# Editing a minibinder against a Micromonosporaceae carrier domain

A tryptophan sits on a short helix of the carrier domain-containing protein from Micromonosporaceae, with a phenylalanine about a turn away. Together they form an oily patch, close to an acidic loop and a second, largely nonpolar helix. This site is the target for an 82-residue minibinder.

Target sequence: MLPPVDDARQELEHHLIELWTAKLGKSPIGRQDNFFELGGDSLVAADVLMDIYLELHHEVDAWVLFMHPTVAELADAILDDAQNRPGE

Starting binder: QQRKSNNNNSKLTKRERKRLIRYLIRMAARMARNIMKMADKAKKSGSEDDEELEEMLEAFIELGAALLRRIEEAMEEMEEEQ

Predicted structure:
């Protein structure tokens, strides 16, 4: 039983906010806040991408984070990639 | 042997670390291709003064260096845990 896309996106956004909060040391973080404007740099970005893979089980290309730097944009890009997989 | 002193957060099994290393290497390879494409496009279009493109290119290169450092660290940790 897969959750509706809207619920999956909200859950993903929540996890992304937790990750960014831990890596950036800032709170609160909103879904429209830009990772790089919050003080994220390339070192932190590498850690975030690793943790998204390890903890959330999504393979996110580095380019995606640069092109979609807010929590909302990143979550949408991740879910759009998952929906474009064959037969899914 | 020990699975990274039983810490579950950022500690990985040997198998998980190998998968992470492979993933990071693939990402770095794609980043290198993207960096070369961005640099080539900037030369062809005469947009060398495009601050946005130059900033993105520099940030992307720094991310690649950071990923390489993470790869080295993961390989060193794997050797120490054996």
């Amino acid at each position: 039983m897969l959750p509706p896309v809207d619920d999956a996106r909200q859950e993903l956004e929540h996890h992304l906010i937790e990750l960014w909060t831990a890596k950036l040391g800032k709170s609160p973080i909103g879904r429209q806040d830009n990772f790089f404007e919050l003080g994220g740099d390339s070192l932190v970005a590498a850690d975030v991408l690793m943790d998204i893979y390890l903890e959330l089980h999504h393979e996110v290309d580095a380019w995606v984070l640069f092109m979609h730097p807010t929590v909302a944009e990143l979550a949408d890009a991740i879910l759009d990639d998952a929906q474009n997989r064959p037969g899914e | 042997q020990q699975r990274k002193s039983n810490n579950n957060n950022s500690k990985l099994t040997k198998r998980e670390r190998k998968r992470l290393i492979r993933y990071l290497i693939r990402m770095a390879a794609r980043m290198a291709r993207n960096i070369m494409k961005m640099a080539d496009k900037a030369k062809k279009s005469g947009s060398e003064d495009d601050e946005e493109l130059e900033e993105m290119l520099e940030a992307f290169i720094e991310l690649g260096a950071a990923l390489l450092r993470r790869i080295e660290e993961a390989m060193e940790e794997m050797e120490e845990e054996q």

The binder's first helix runs past the target's Y53 and loop residues E59, V60 and D61. Its second covers the target's S42, L43 and A46, along with that aromatic pair, W63 and F66.

All structures and outcomes here come from computation, and none is confirmed by experiment. Each design edits the working design, the best so far, and is compared with it. Edits always refer to the binder.

## R26Q/L67P

Binder R26, on the first helix, forms a salt bridge with target E59. L67, on the second, rests against target A46.

Following R26Q/L67P, the binder is predicted to bind far less tightly, and the edits are dropped. The model cannot place it reliably. Glutamine gives up a charge, but the likelier culprit is proline, which interrupts a helix's backbone hydrogen bonding.

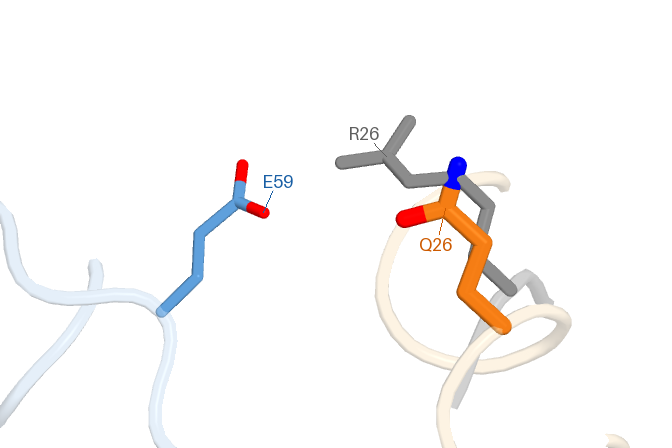
R26Q beside target E59, with the old side chain gray, the new one orange and target residues blue. These views use one predicted model apiece and draw its polar contacts as dashes; some don't hold up in repeat predictions, and the text doesn't count them.

## Y23M/M31Q

Both positions lie on the first helix. Y23 leans on target Y53 and E59 and hydrogen-bonds to the backbone of V60, while M31 sits against target A62.

With Y23M/M31Q, the predicted association improves, making this the working design. M23 keeps the packing without the hydrogen bond, and Q31 only grazes target A62 and W63. Binder R30, already paired with target D61, now reaches E59 too. Binder A66 gains target S42, while A59 loses its hydrogen bond there and L20 leaves target Y53. Flexible methionine and polar glutamine may let the helices settle differently, though their contributions cannot be separated.

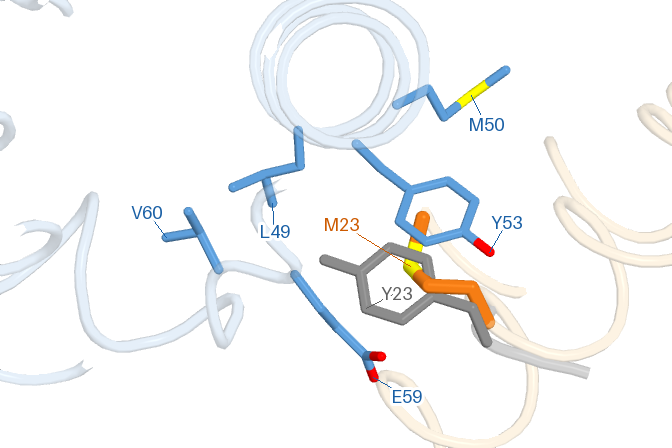
Y23M among target L49, M50, Y53, E59 and V60.

## L20W/L63I

On the first helix, L20 covers target M50 and L54. On the second, L63 nestles among target S42, A62 and F66.

The L20W/L63I variant, modelled with the target, appears a much weaker binder and is set aside. No dependable complex emerges. Tryptophan adds considerable bulk and isoleucine branches next to the backbone, so either could spoil a fit that suits leucine.

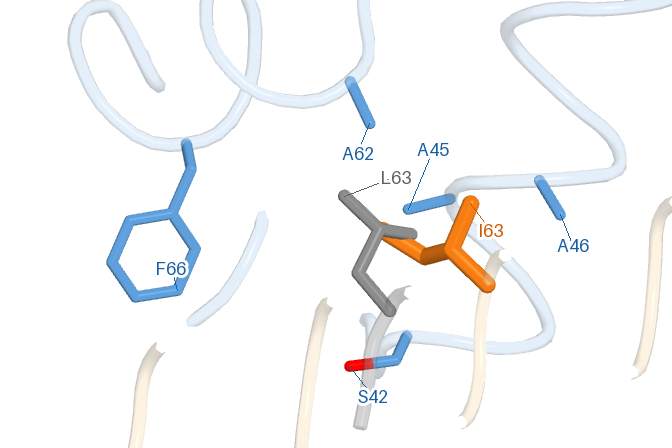
L63I with target S42, A45, A46, A62 and F66.

## Q31M/L67M

Q31 brushes target A62 and W63, and L67 now only skims target A46 and A62.

After Q31M/L67M, binding is expected to be far weaker, so neither edit stays. The restored M31 packs against target A62, and M67 still grazes A46, but binder L63 loses target F66. That loss may matter, though these modest changes do not fully explain so large a drop.

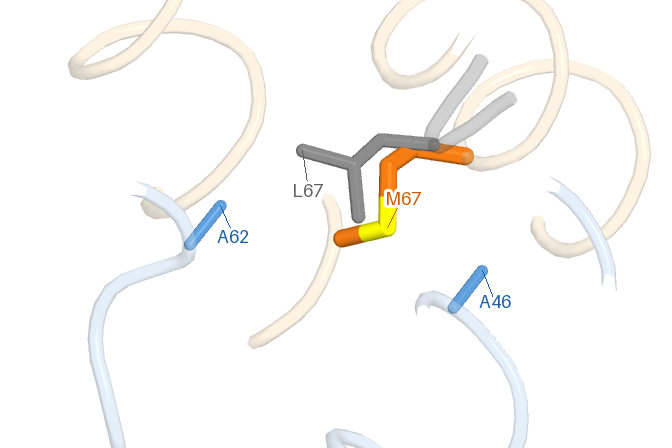
L67M near target A46 and A62.

## A66V/R70N

On the second helix, A66 fits against target S42 and L43. R70 pairs with target D47 and lies along M50.

With A66V/R70N, the computed association deteriorates sharply, and the pair is discarded. The binder's position becomes uncertain. Valine may crowd a close approach, while asparagine has neither arginine's charge nor its reach.

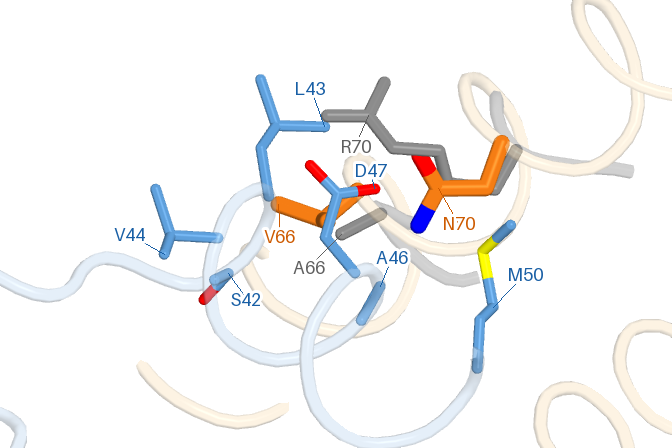
A66V/R70N laid onto the working design's pose, with target S42, L43, A46, D47 and M50.

## F60M/R70P

Second-helix F60 meets the target's aromatic W63 and F66, while R70 contacts target D47 and M50.

In the model, F60M/R70P looks like a far weaker binder and goes no further. There is no trustworthy pose to inspect. Losing the ring, losing the salt bridge and putting proline in a helix are all plausible causes.

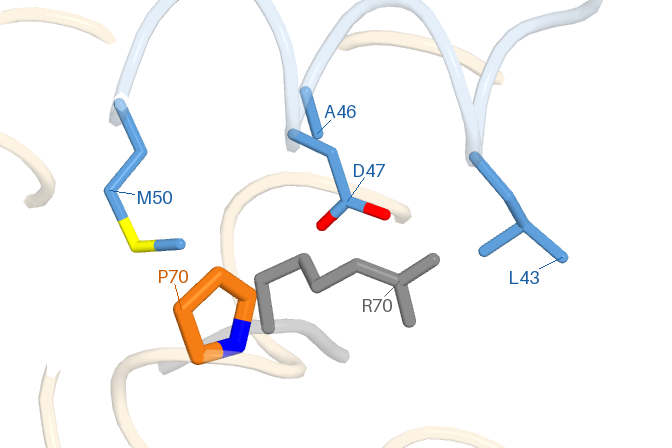
R70P with target L43, A46, D47 and M50.

## A59L/L63R

A59 touches target F66. One turn along the second helix, L63 contacts target S42, A62 and F66.

Following A59L/L63R, the binder is predicted to hold on much less tightly, and the working design stands. The model finds no convincing placement. Arginine brings charge into mostly nonpolar surroundings, and leucine may be too large for alanine's space.

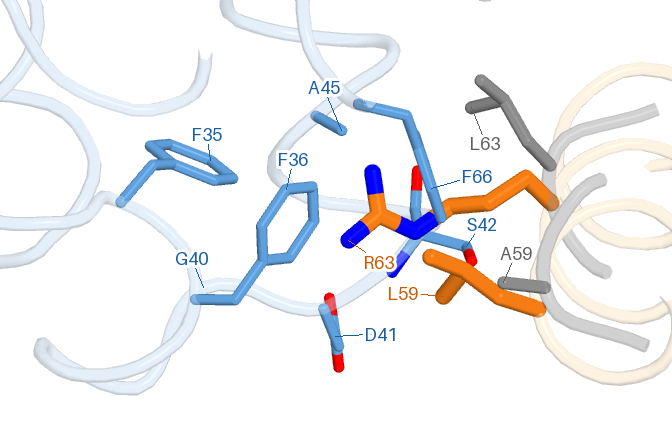
A59L/L63R laid onto the working design's pose, near target F35, F36, S42, A45 and F66.

## M23L/A59I/L67T

M23 rests on target Y53 and E59, A59 meets target F66, and L67 lightly touches target A46 and A62.

With M23L/A59I/L67T, the predicted association falls steeply, so the set is dropped. The binding arrangement is unresolved. Isoleucine and threonine both branch beside the backbone, which may strain the second helix or its packing, but no single edit can be blamed.

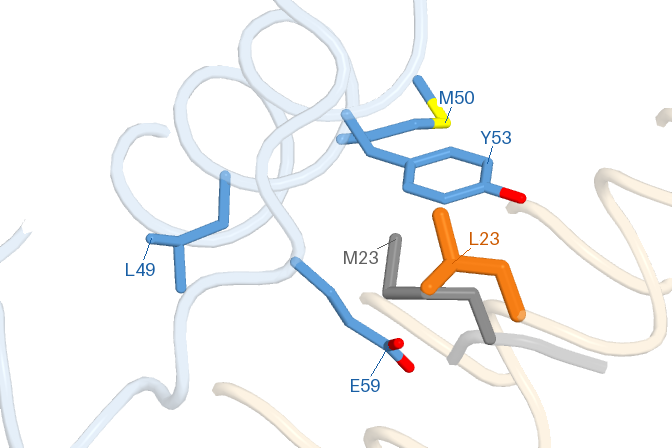
M23L with target L49, M50, Y53 and E59.

## A66W/R70N

A66 lies close to target S42 and L43, and R70 supplies the salt bridge to target D47 while covering M50.

The modelled A66W/R70N variant seems a much weaker binder and is not kept. It too lacks a reliable pose. Tryptophan could easily clash here, but both designs enlarging position 66 also carry R70N, which alone might explain them.

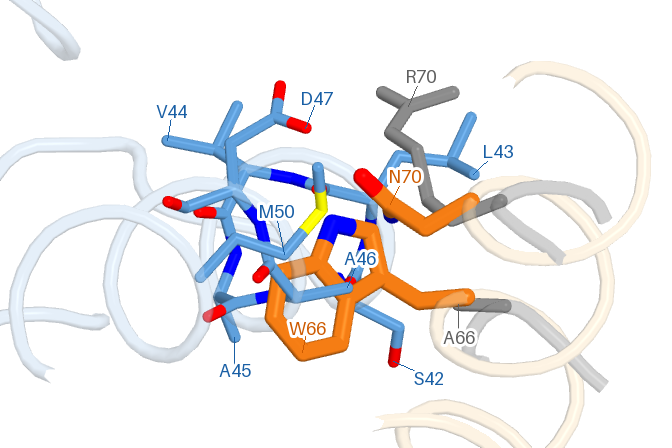
A66W/R70N laid onto the working design's pose, with target S42, L43, A46, D47 and M50.

## R19E/A59G/R69I

First-helix R19 grazes target Y53. On the second helix, A59 contacts target F66 and R69 lies against target L43.

Following R19E/A59G/R69I, the binder is predicted to bind more tightly and becomes the working design. E19 still grazes target Y53, G59 keeps only faint contact with F66, and I69 packs against L43. Isoleucine is a natural partner for leucine, and glycine may ease a tight approach. Still, the contacts change too little to show which edit helps.

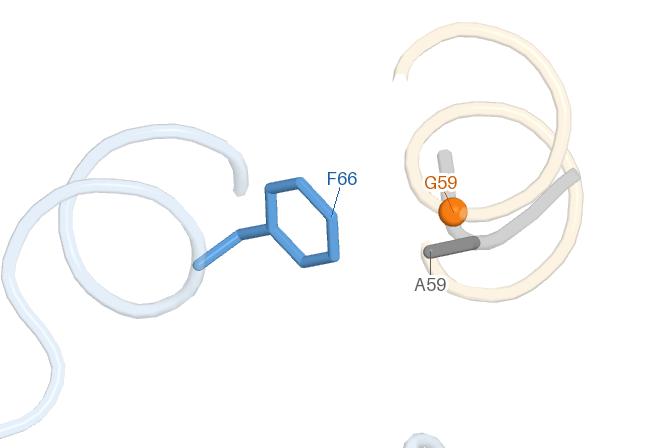
A59G beside target F66.

## N8Y/R30N/Q31T

In the binder's opening loop, N8 hydrogen-bonds to target K23, D51 and the D47 backbone, and touches M50. R30 forms salt bridges with target E59 and D61, and Q31 skims target A62 and W63.

With N8Y/R30N/Q31T, the computed association worsens, and the edits are left behind. Y8 finds no lasting partner, N30 offers just a hydrogen bond to target D61, and T31 grazes A62. Binder N34 gains target W63, but M27 loses target A62. Removing positive charge beside the acidic loop is a plausible cost.

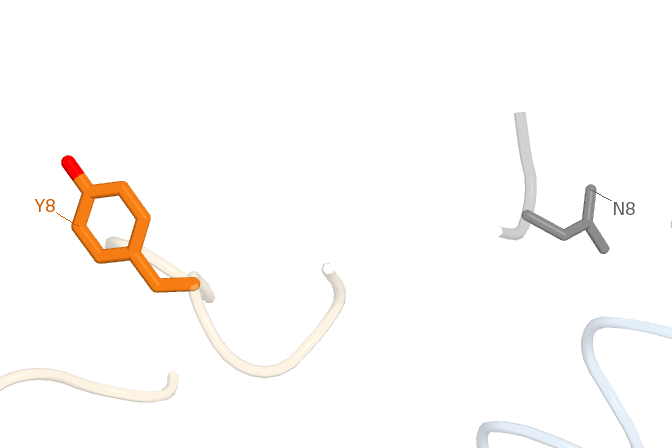
N8Y with the old binder laid onto the new pose and no target residue close enough to draw.

## Q2E/M56I/E79A

Q2 and E79, near the binder's ends, have no persistent target contacts. Second-helix M56 rests on target M67.

Modelled in complex, Q2E/M56I/E79A seems about equal as a binder, so the working design stays. E2 and A79 remain uninvolved, while I56 touches both target F66 and M67. This patch apparently accepts either nonpolar side chain.

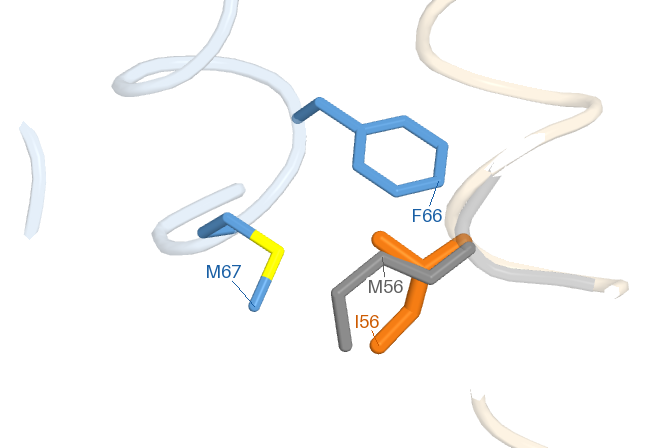
M56I against target F66 and M67.

## M27N/N34A

On the first helix, M27 packs against target L49 and A62, and N34 brushes target W63.

After M27N/N34A, binding is expected to be tighter, and both edits join the working design. N27 hydrogen-bonds to the backbone of target V60 and A62 and rests against D61. A34 makes no steady contact, but binder Q31 gains a hydrogen bond to the target's W63 backbone. Amide side chains can both donate and accept hydrogen bonds, so they plausibly suit this exposed backbone, although N34A may also contribute.

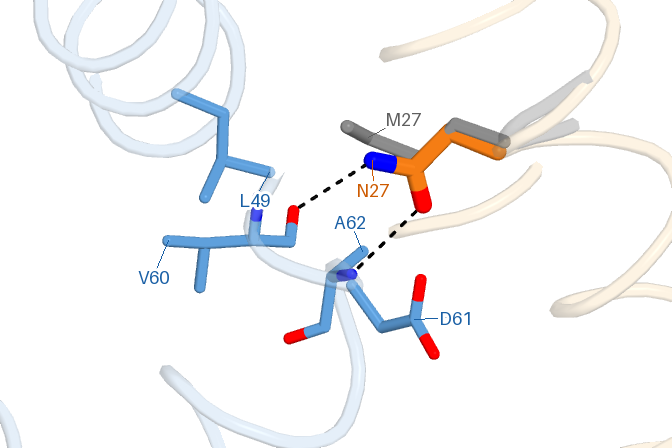
M27N with target L49, V60, D61 and A62.

## N9L/R17K/E62A

Loop residue N9 and first-helix R17 have no regular partners on the target. Second-helix E62 just reaches target S42.

With N9L/R17K/E62A, the predicted association holds about level, and the edits are not adopted. L9 grazes target M50, K17 stays clear, and A62 still skims target S42. Binder N7 also picks up target M50. These peripheral contacts seem to add little.

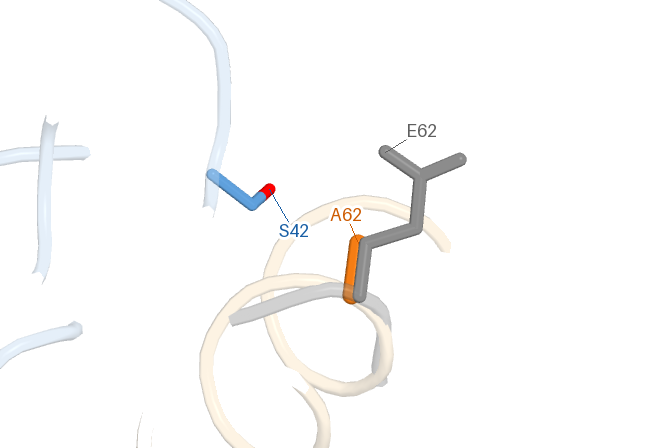
E62A near target S42.

## R30N/M56I

R30 pairs with target E59 and D61, while M56 lies against target M67.

The modelled R30N/M56I variant appears a far weaker binder and is discarded. Its placement cannot be trusted. M56I was tolerated earlier, whereas both designs containing R30N lose ground. The arginine's salt bridges are therefore the likelier loss, even though the surrounding sequence differs.

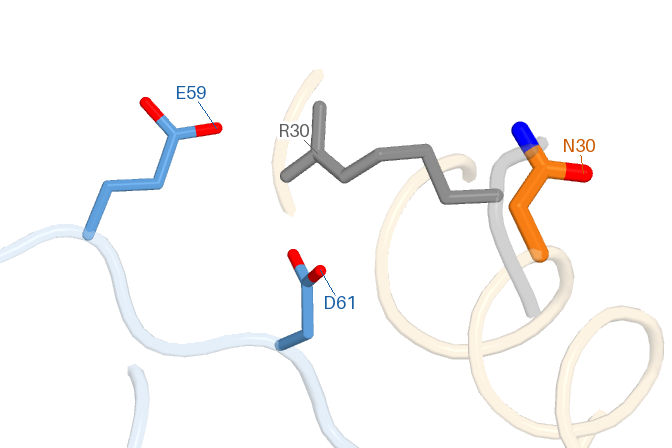
R30N laid onto the working design's pose, beside target E59 and D61.

## N8Y/K14R

In the current working design, neither loop residue N8 nor first-helix K14 keeps a target contact.

Following N8Y/K14R, the binder is predicted to bind about as tightly, so nothing changes. Y8 hydrogen-bonds to target D51 and packs against D51 and L54, while R14 stays away. Position 8's contacts vary between models, suggesting a mobile loop that provides little anchorage.

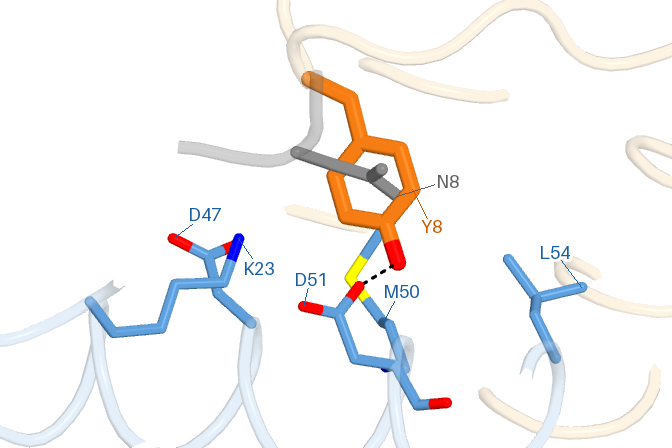
N8Y with target K23, D47, M50, D51 and L54.

## N7E/E77S

Loop residue N7 glances off target K23. E77, late in the second helix, has no steady target partner.

With N7E/E77S, the computed association stays much the same, and the working design is retained. Neither new residue holds a contact, although binder A34 now meets target W63 and M56 meets target F66. Both edited positions seem too peripheral to matter much.

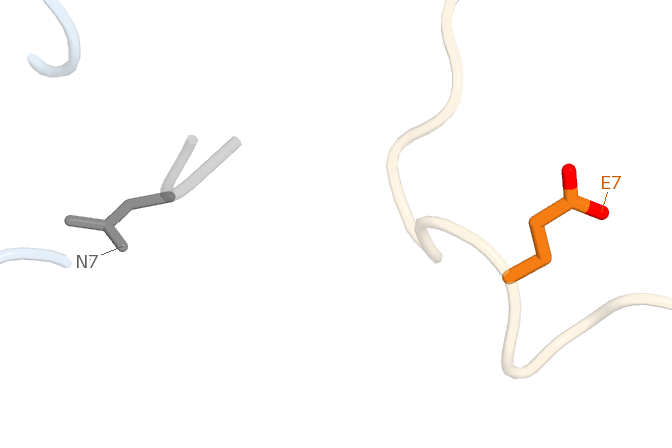
N7E with the old binder laid onto the new pose and no target residue within drawing range.

## R26D/G59S/E62L

R26 forms a salt bridge with target E59. G59 lightly touches target F66, and E62 grazes target S42.

In the model, R26D/G59S/E62L is seemingly little different as a binder and is not carried forward. D26 loses the salt bridge, S59 packs against target F66, and L62 still skims S42. Unless the edits offset each other, R26 is dispensable, which points further toward proline as the trouble in R26Q/L67P.

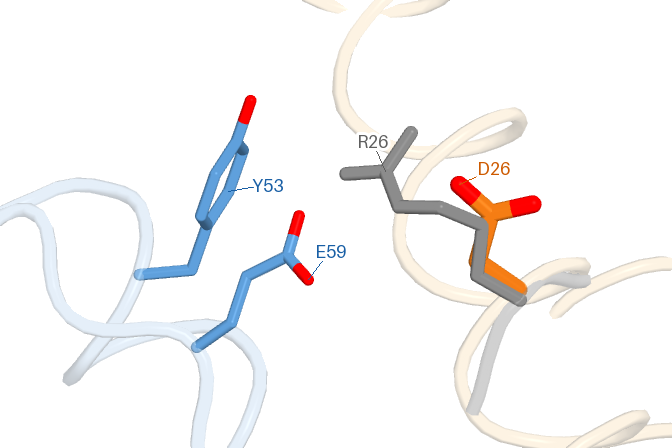
R26D near target Y53 and E59.

## The resulting binder

The best design overall carries R19E/Y23M/M27N/M31Q/N34A/A59G/R69I. It is predicted to bind far better than the start, with a confidently modelled interface.

Final binder: QQRKSNNNNSKLTKRERKELIRMLIRNAARQARAIMKMADKAKKSGSEDDEELEEMLEGFIELGAALLIRIEEAMEEMEEEQ

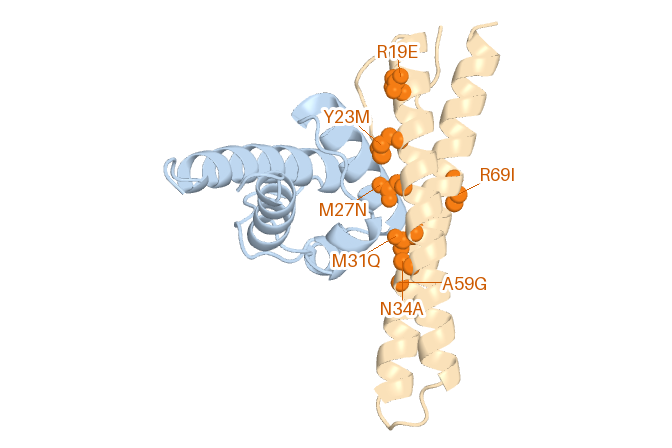
The final complex, with the target pale blue, the binder pale orange and side chains that differ from the start as orange spheres.

## What this target wants

Along the target's loop, the predictions favor polar partners: binder R30 for the acidic E59 and D61, and N27 and Q31 for the backbone of V60, A62 and W63. Binder R70 provides another positive charge at target D47.

Elsewhere they favor closely fitted nonpolar side chains. Binder F60 and L63 cover the patch around target W63 and F66, with methionine or isoleucine at 56 beside target M67. Binder A66 and I69 meet target L43, while L12, L20, M23 and L24 line the surface formed by target M50, Y53 and L54. Position 59 does well with a small residue, and every design replacing L67 fares much worse.

Since edits come in groups, these preferences remain inferences. The predictions argue against helical prolines, extra bulk at binder positions 20, 59 and 66, charge or branching near the backbone at 63, and removal of R30 or R70. Edits near the binder's ends offer little predicted gain.